Engineer: The target is a virulence factor domain-containing protein from Chloroflexota.

Target sequence: MASYQVLYWSDIPVQVKAWVGRNRCSVPLSARFIEAADAAAMAAGLTGSDAYTEQYRWSETQEREGSPEEVAAAVAAELEAQHLEINWRATAQRLREQRRNNG

Starting nanobody, numbered sequentially along the chain: EVQLVESGGGVVQPGRSLRLSCAASGFTLSKSRMSWVRQAPGKGLEWIGDILIPDFTIYNPSLKSLVTISRDDSTNTLYLQMNSLRAEDTAIYYCAKGIGYFRKAYELWGKGTLVTVSS

Every structure and binding effect here is a computed prediction rather than a measurement.

What do the binder mutations p.Lys31Glu and p.Asp55Gln do?

Analyst: Lys31 in CDR1 grazes target Ser49, Asp50 and Thr53. Asp55 in CDR2 has a backbone hydrogen bond to target Gln15 and a salt bridge with Lys17. The pair ranks far worse than the start, with no reliable binding pose. Glutamine cannot keep the salt bridge, and glutamate may be repelled by target Asp50.

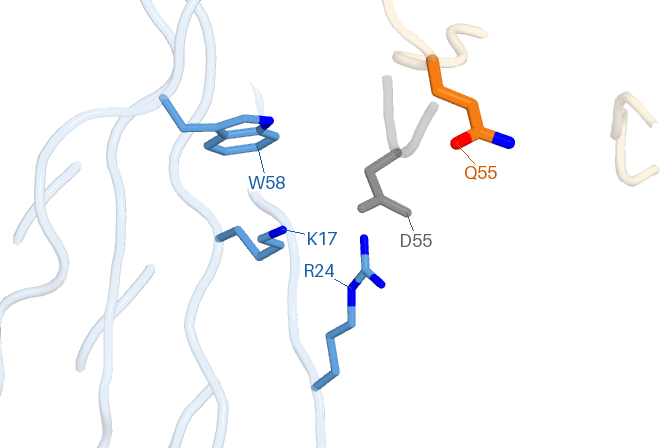
p.Asp55Gln is overlaid on the earlier pose, with the old side chain gray, the new one orange and target Lys17, Arg24 and Trp58 blue. These views use one predicted model apiece and draw its polar contacts as dashes; the text counts only contacts that most of the models share.

Engineer: What about p.Lys31Asn and p.Asp55Ser, replacing the same contacts?

Analyst: Predicted affinity decreases sharply, and the binder's placement is uncertain. Both replacements are neutral, so added repulsion cannot explain both steps. Losing one or both original side chains is the likelier cause.

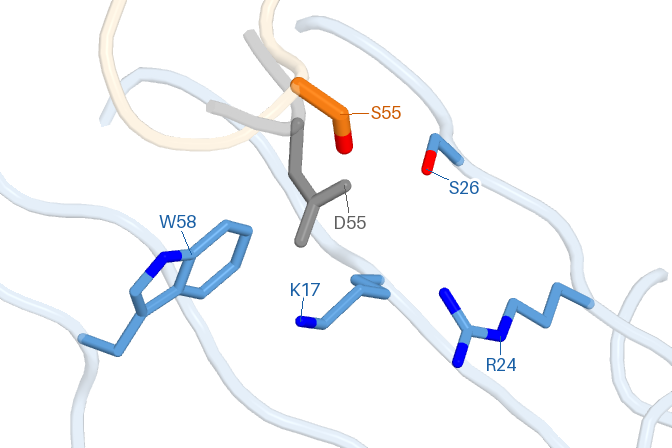
p.Asp55Ser is shown with target Lys17, Arg24, Ser26 and Trp58.

Engineer: And p.Lys31Gly with p.Ile53Val?

Analyst: Lys31 makes its light contacts, while Ile53 in CDR2 rests against target strand residues Leu7 and Tyr56. This step is predicted to be very damaging and yields no dependable pose. Glycine may loosen CDR1, and valine shortens a hydrophobic side chain, but their effects cannot be separated.

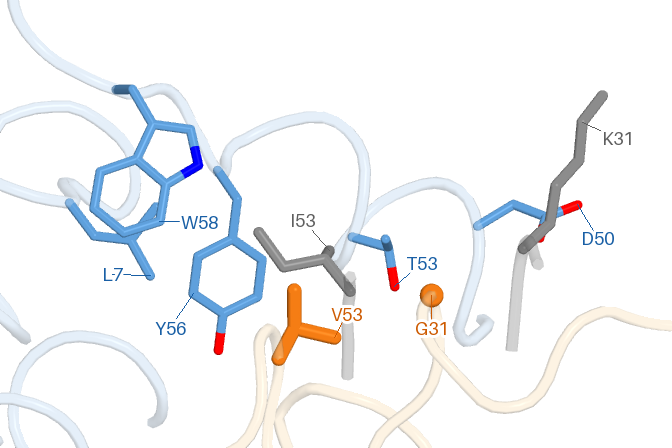
p.Ile53Val and p.Lys31Gly appear with target Leu7, Asp50, Thr53, Tyr56 and Trp58.

Engineer: How do p.Tyr101Phe and p.Arg103Lys fare in CDR3?

Analyst: Tyr101 lies against target Asp38, Ala41, Met42, Leu46 and Tyr52, and Arg103 forms a salt bridge with that Asp38. The variant underperforms the start in silico, and its geometry is uncertain. Ring and charge both survive, so the missing hydroxyl or guanidinium group may matter.

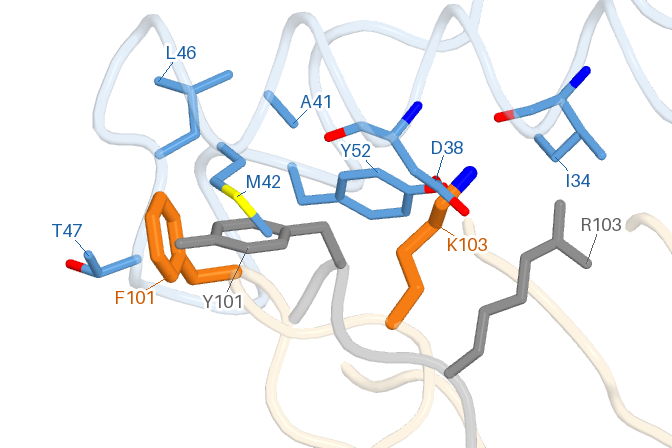
p.Tyr101Phe and p.Arg103Lys are overlaid on the earlier pose near target Asp38, Met42 and Tyr52.

Engineer: What if p.Tyr101Phe comes with p.Lys31Asn and p.Phe102Ile?

Analyst: Besides the packed Tyr101 and lightly engaged Lys31, this changes Phe102, which brushes target Met42. It ranks far worse, with no trustworthy contacts to inspect. Two of these mutations appear in earlier losing variants, so no single one can be blamed.

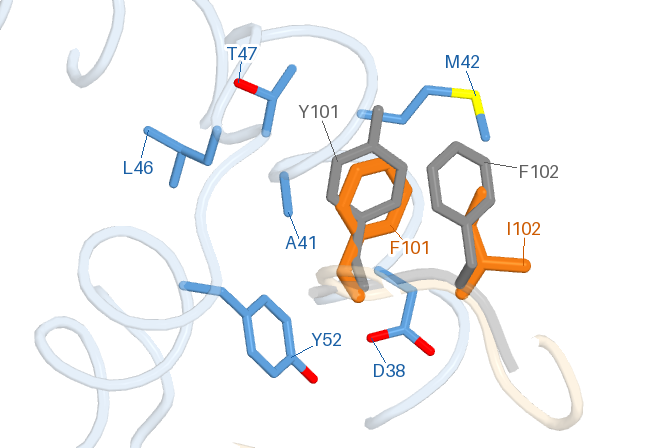
p.Tyr101Phe and p.Phe102Ile are overlaid on the earlier pose near target Met42, Thr47 and Tyr52.

Engineer: What comes of p.Ser30Arg, p.Lys31Asn and p.Gly98Asn?

Analyst: All three original residues skim the same target stretch, with Ser30 in CDR1 near target Thr53 and Gly98 in CDR3 near target Ser49. The combination is predicted to be very harmful, and no clear pose emerges. Larger side chains at 30 and 98 could crowd this edge, although losing Lys31 might suffice.

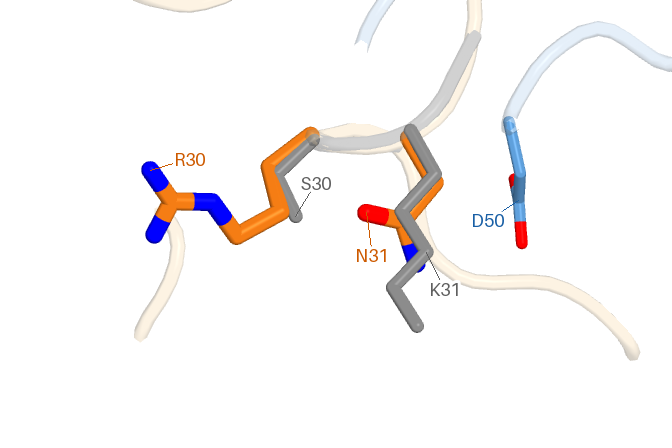
p.Lys31Asn and p.Ser30Arg are overlaid on the earlier pose beside target Asp50.

Engineer: How about p.Lys31Asn with p.Tyr101Gly?

Analyst: This replaces the lysine near target Asp50 and removes the ring lying between target Met42 and Tyr52. Predicted affinity decreases steeply, so the start remains the running best. Without a reliable pose, either loss could be responsible.

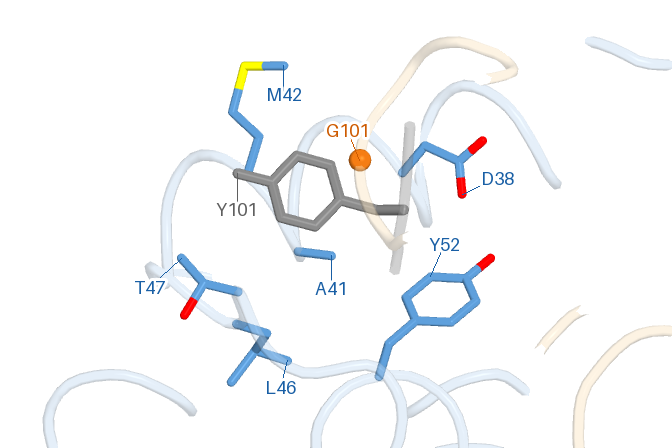
p.Tyr101Gly is overlaid on the earlier pose among target Asp38, Ala41, Met42 and Tyr52.

Engineer: And p.Tyr101Gly with p.Leu52Ile and p.Ile53Val?

Analyst: In CDR2, Leu52 contacts target Tyr56, and Ile53 contacts target Leu7 and Tyr56, while Tyr101 has its broad CDR3 packing. This variant ranks better and becomes the running best, carrying all three mutations forward.

Ile52 and Val53 both lean on target Tyr56. Gly101 makes only faint contact, but neighbouring Phe102 now packs against target Met42, so removing the ring may let CDR3 settle differently. No mutation earns sole credit, though tolerance of Val53 and Gly101 here casts suspicion on their earlier partners at position 31.

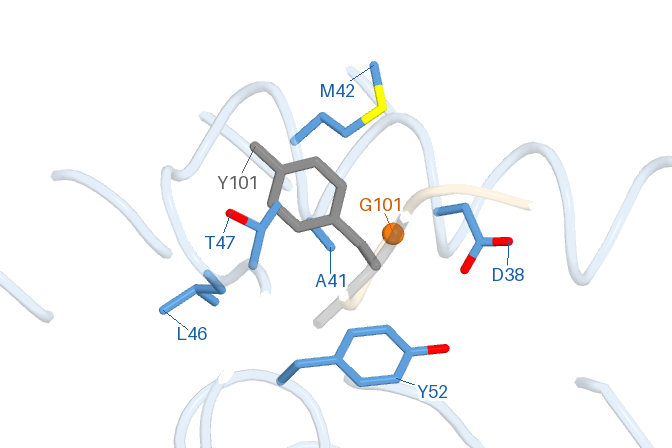
p.Tyr101Gly is shown with target Asp38, Ala41, Met42 and Tyr52.

Engineer: From there, what do p.Gly100Tyr and p.Phe102Ser do?

Analyst: Gly100 in CDR3 lightly touches target Thr47, Gly48 and Tyr52, and Phe102 covers target Met42 and Thr47. The pair underperforms badly in silico. Tyr100 packs where glycine only grazes, but Ser102 holds no steady contact. Binder Ile58 gains target Ile34, while Lys31 loses a backbone hydrogen bond to target Thr53 and Asp55 loses its salt bridge. A ring at 100 apparently cannot make up for these losses.

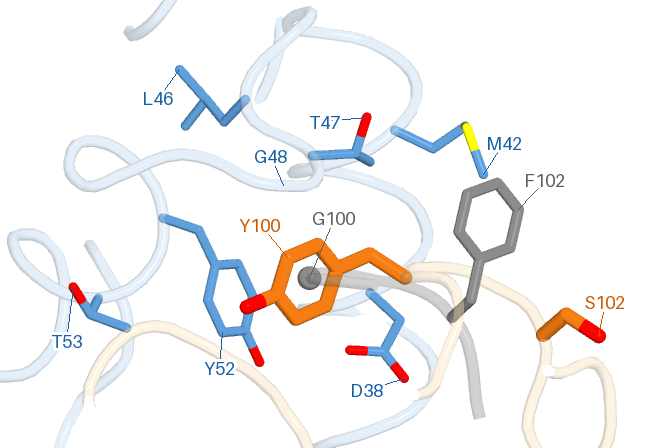
p.Gly100Tyr and p.Phe102Ser appear with target Met42, Thr47, Gly48 and Tyr52.

Engineer: What about p.Lys31Glu with p.Phe56Tyr?

Analyst: Lys31 has that backbone bond to target Thr53, and Phe56 in CDR2 nestles among target Leu7, Val14, Gln15, Ile34 and Tyr56. The step is predicted to be severely damaging, leaving the pose unresolved. A hydroxyl may be costly to bury in this largely hydrophobic patch, but the charge reversal at 31 is also suspect.

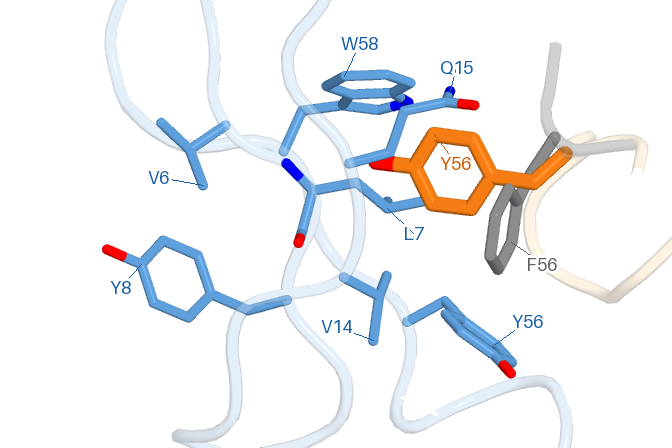
p.Phe56Tyr is overlaid on the earlier pose among target Leu7, Val14, Gln15 and Tyr56.

Engineer: How do p.Pro54Asp and p.Asp55Glu do in CDR2?

Analyst: Pro54 has no stable target contact, and Asp55 bonds to target Gln15 and Lys17. The pair is predicted to be advantageous, and both join the running best. Asp54 hydrogen-bonds to target Trp58, while Glu55 trades the old contacts for a salt bridge with target Arg24. Carboxylates plausibly suit this area, with its basic side chains and indole hydrogen-bond donor.

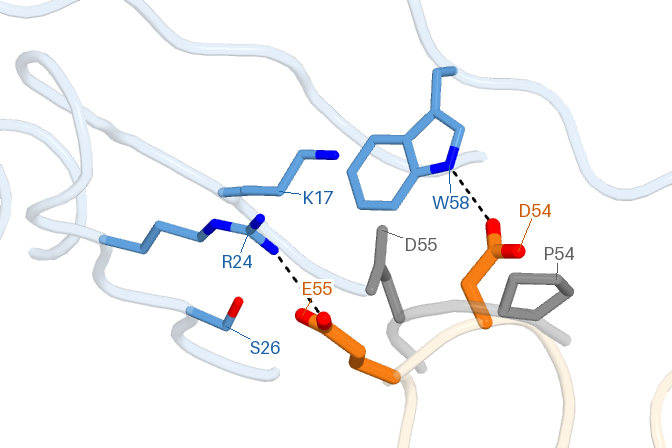
p.Asp55Glu and p.Pro54Asp appear with target Lys17, Arg24, Ser26 and Trp58.

Engineer: And p.Glu55Asp with p.Phe102Tyr?

Analyst: Glu55 pairs with target Arg24, and Phe102 rests on target Met42 and Thr47. Predicted affinity increases, so both mutations are carried forward. Asp55 hydrogen-bonds to target Gln15 and Ser26, Tyr102 keeps the ring's packing, and Val53 now reaches target Leu7. The shorter acid may seat CDR2 more snugly, though the tyrosine could also contribute. The Arg24 salt bridge seems dispensable.

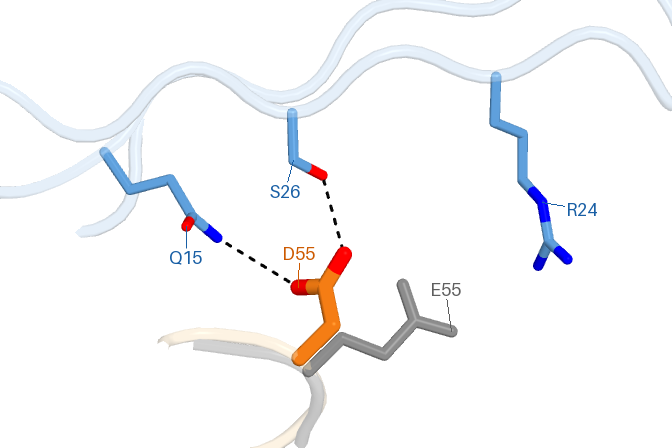
p.Glu55Asp is shown with target Gln15, Arg24 and Ser26.

Engineer: What happens with p.Arg33Glu and p.Ile52Leu?

Analyst: Arg33 in CDR1 makes a salt bridge with target Asp38 and a hydrogen bond to target Tyr52. Ile52 sits against target Ile34 and Tyr56. The variant ranks far worse than the running best and cannot be placed reliably. Leucine at 52 packs in the starting design, so the likelier problem is an acid facing target Asp38.

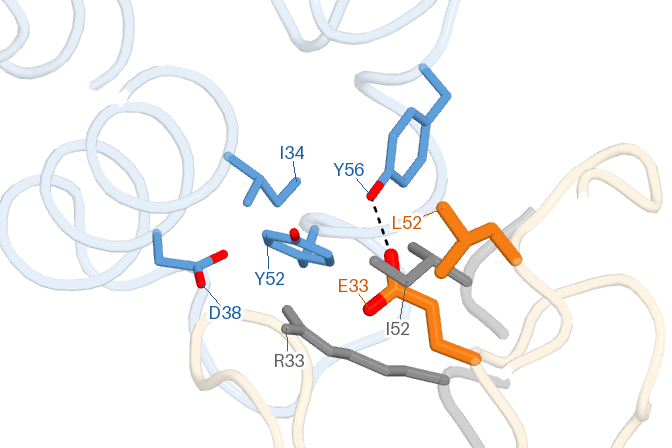
p.Arg33Glu and p.Ile52Leu appear with target Ile34, Asp38, Tyr52 and Tyr56.

Engineer: What of p.Gly101Ser and p.Arg103Tyr?

Analyst: Gly101 skims target Asp38, Ala41, Met42 and Tyr52, and Arg103 now only brushes target Glu35 and Asp38. The step is predicted to be harmful. Ser101 finds no lasting contact, while Tyr103 packs against target Asp38, Ala39 and Met42, and binder Arg33 and Ile99 also gain packing. However, hydrogen bonds disappear from Asp55 to target Gln15, Lys97 to target Ser49, and Gly100 to target Thr47. The added packing may come at the expense of those bonds.

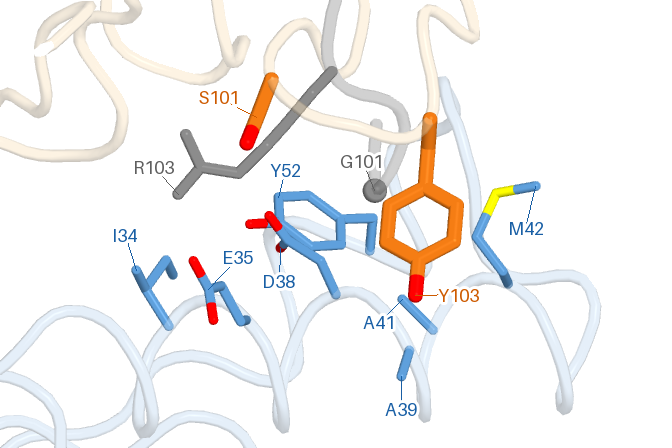
p.Arg103Tyr and p.Gly101Ser appear with target Glu35, Asp38, Ala39 and Met42.

Engineer: How does p.Lys31Asn fare with p.Ile99Glu?

Analyst: Lys31 has its backbone bond to target Thr53, and Ile99 in CDR3 just reaches target Thr47. Predicted affinity decreases greatly, with no credible pose. Asparagine could in principle keep a backbone bond, so the contacts offer no clear explanation. Losing lysine's charge or partly burying glutamate might be responsible.

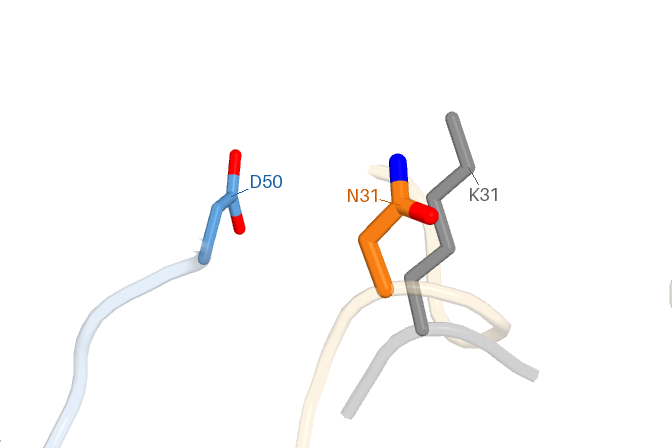
p.Lys31Asn is shown beside target Asp50.

Engineer: And p.Phe56Leu with p.Gly101Phe?

Analyst: Phe56 fills the patch around target Leu7 and Tyr56, while Gly101 hardly engages the helix bearing target Met42. This pair underperforms heavily in silico. Leu56 keeps target Val14, Gln15 and Ile34 but loses Leu7 and Tyr56. Phe101 packs as the original tyrosine does, yet binder Lys31 and Asp54 lose their hydrogen bonds and Val53 leaves target Leu7. Leucine may underfill the patch, and bulk at 101 may shift the binder.

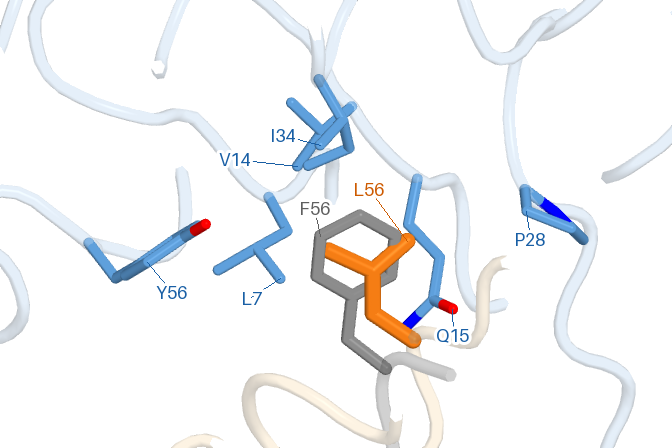
p.Phe56Leu is shown with target Leu7, Val14, Gln15, Ile34 and Tyr56.

Engineer: What if p.Phe56Leu comes with p.Arg33Ile and p.Ile99Leu?

Analyst: That alters the same aromatic contact, the arginine bonded to target Asp38 and Tyr52, and a light touch on target Thr47. It is predicted to be highly damaging, and the binding arrangement is uncertain. Isoleucine cannot reproduce arginine's polar bonds, so two anchors probably weaken together.

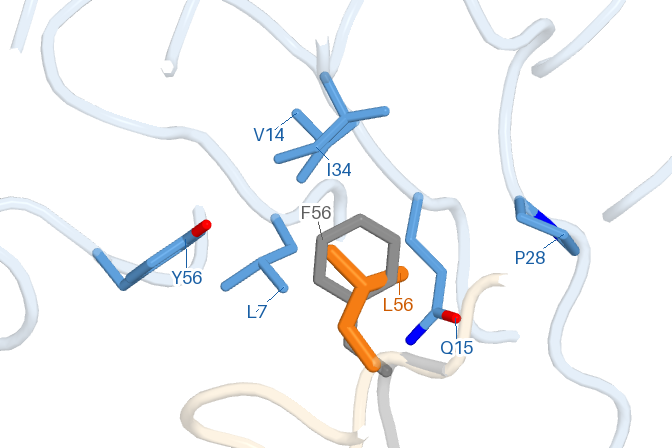
p.Phe56Leu is overlaid on the earlier pose among target Leu7, Val14, Ile34 and Tyr56.

Engineer: What do p.Asp54Glu and p.Gly101Tyr do?

Analyst: Asp54 hydrogen-bonds to target Trp58, and Gly101 sits lightly by target Asp38 and Met42. The variant ranks worse, so neither mutation is kept. Glu54 retains the bond, packs against that tryptophan and adds a salt bridge with target Lys17, while Tyr101 regains its broad packing. But binder Lys31, Lys97 and Gly100 lose their hydrogen bonds. A side chain at 101 may again be displacing the loops, though it is not tested alone.

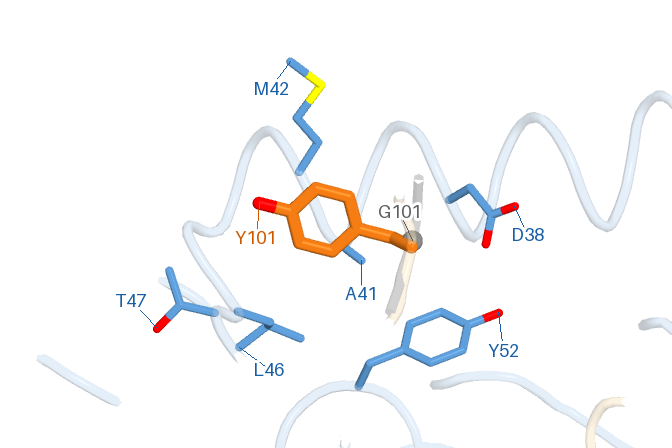
p.Gly101Tyr is shown with target Asp38, Ala41, Met42, Leu46 and Tyr52.

Engineer: Which design is best overall?

Analyst: The one from step twelve, which ranks far better than the start and has a confidently predicted interface. It carries p.Leu52Ile, p.Ile53Val, p.Pro54Asp, p.Tyr101Gly and p.Phe102Tyr, with Asp55 restored.

Final sequence: EVQLVESGGGVVQPGRSLRLSCAASGFTLSKSRMSWVRQAPGKGLEWIGDIIVDDFTIYNPSLKSLVTISRDDSTNTLYLQMNSLRAEDTAIYYCAKGIGGYRKAYELWGKGTLVTVSS

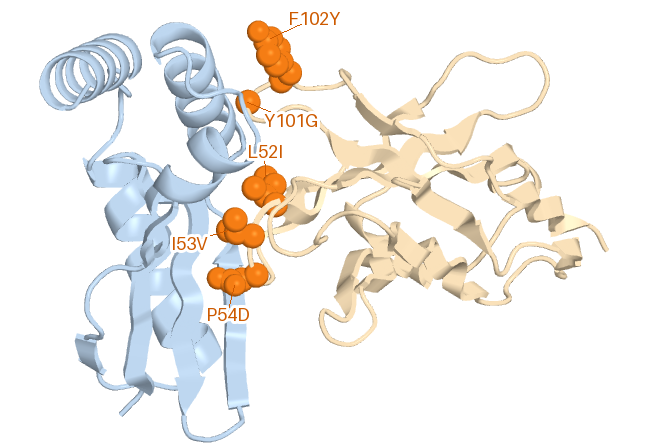
The whole final complex shows the target in pale blue and the binder in pale orange, with side chains that differ from the start as orange spheres.

Engineer: What does this target want from a binder?

Analyst: The predictions favor a hydrophobic CDR2 core, with Phe56, Ile52, Val53 and Ile58 covering target Leu7, Val14, Ile34 and Tyr56. Beside it, they favor short acids at binder positions 54 and 55, hydrogen-bonding to target Trp58, Gln15 and Ser26. In CDR1 they favor Arg33 facing target Asp38 and Tyr52, and Lys31 by target Thr53. In CDR3 they favor glycines at 100 and 101 and an aromatic ring at 102 over target Met42 and Thr47, with Lys97 bonded to target Ser49 and the Gly100 backbone bonded to that of target Thr47.

They disfavor variants that replace Lys31, Arg33 or Phe56, neutralize position 55, or add CDR3 bulk while losing hydrogen bonds elsewhere. Because every step combines mutations, each of these preferences is an inference.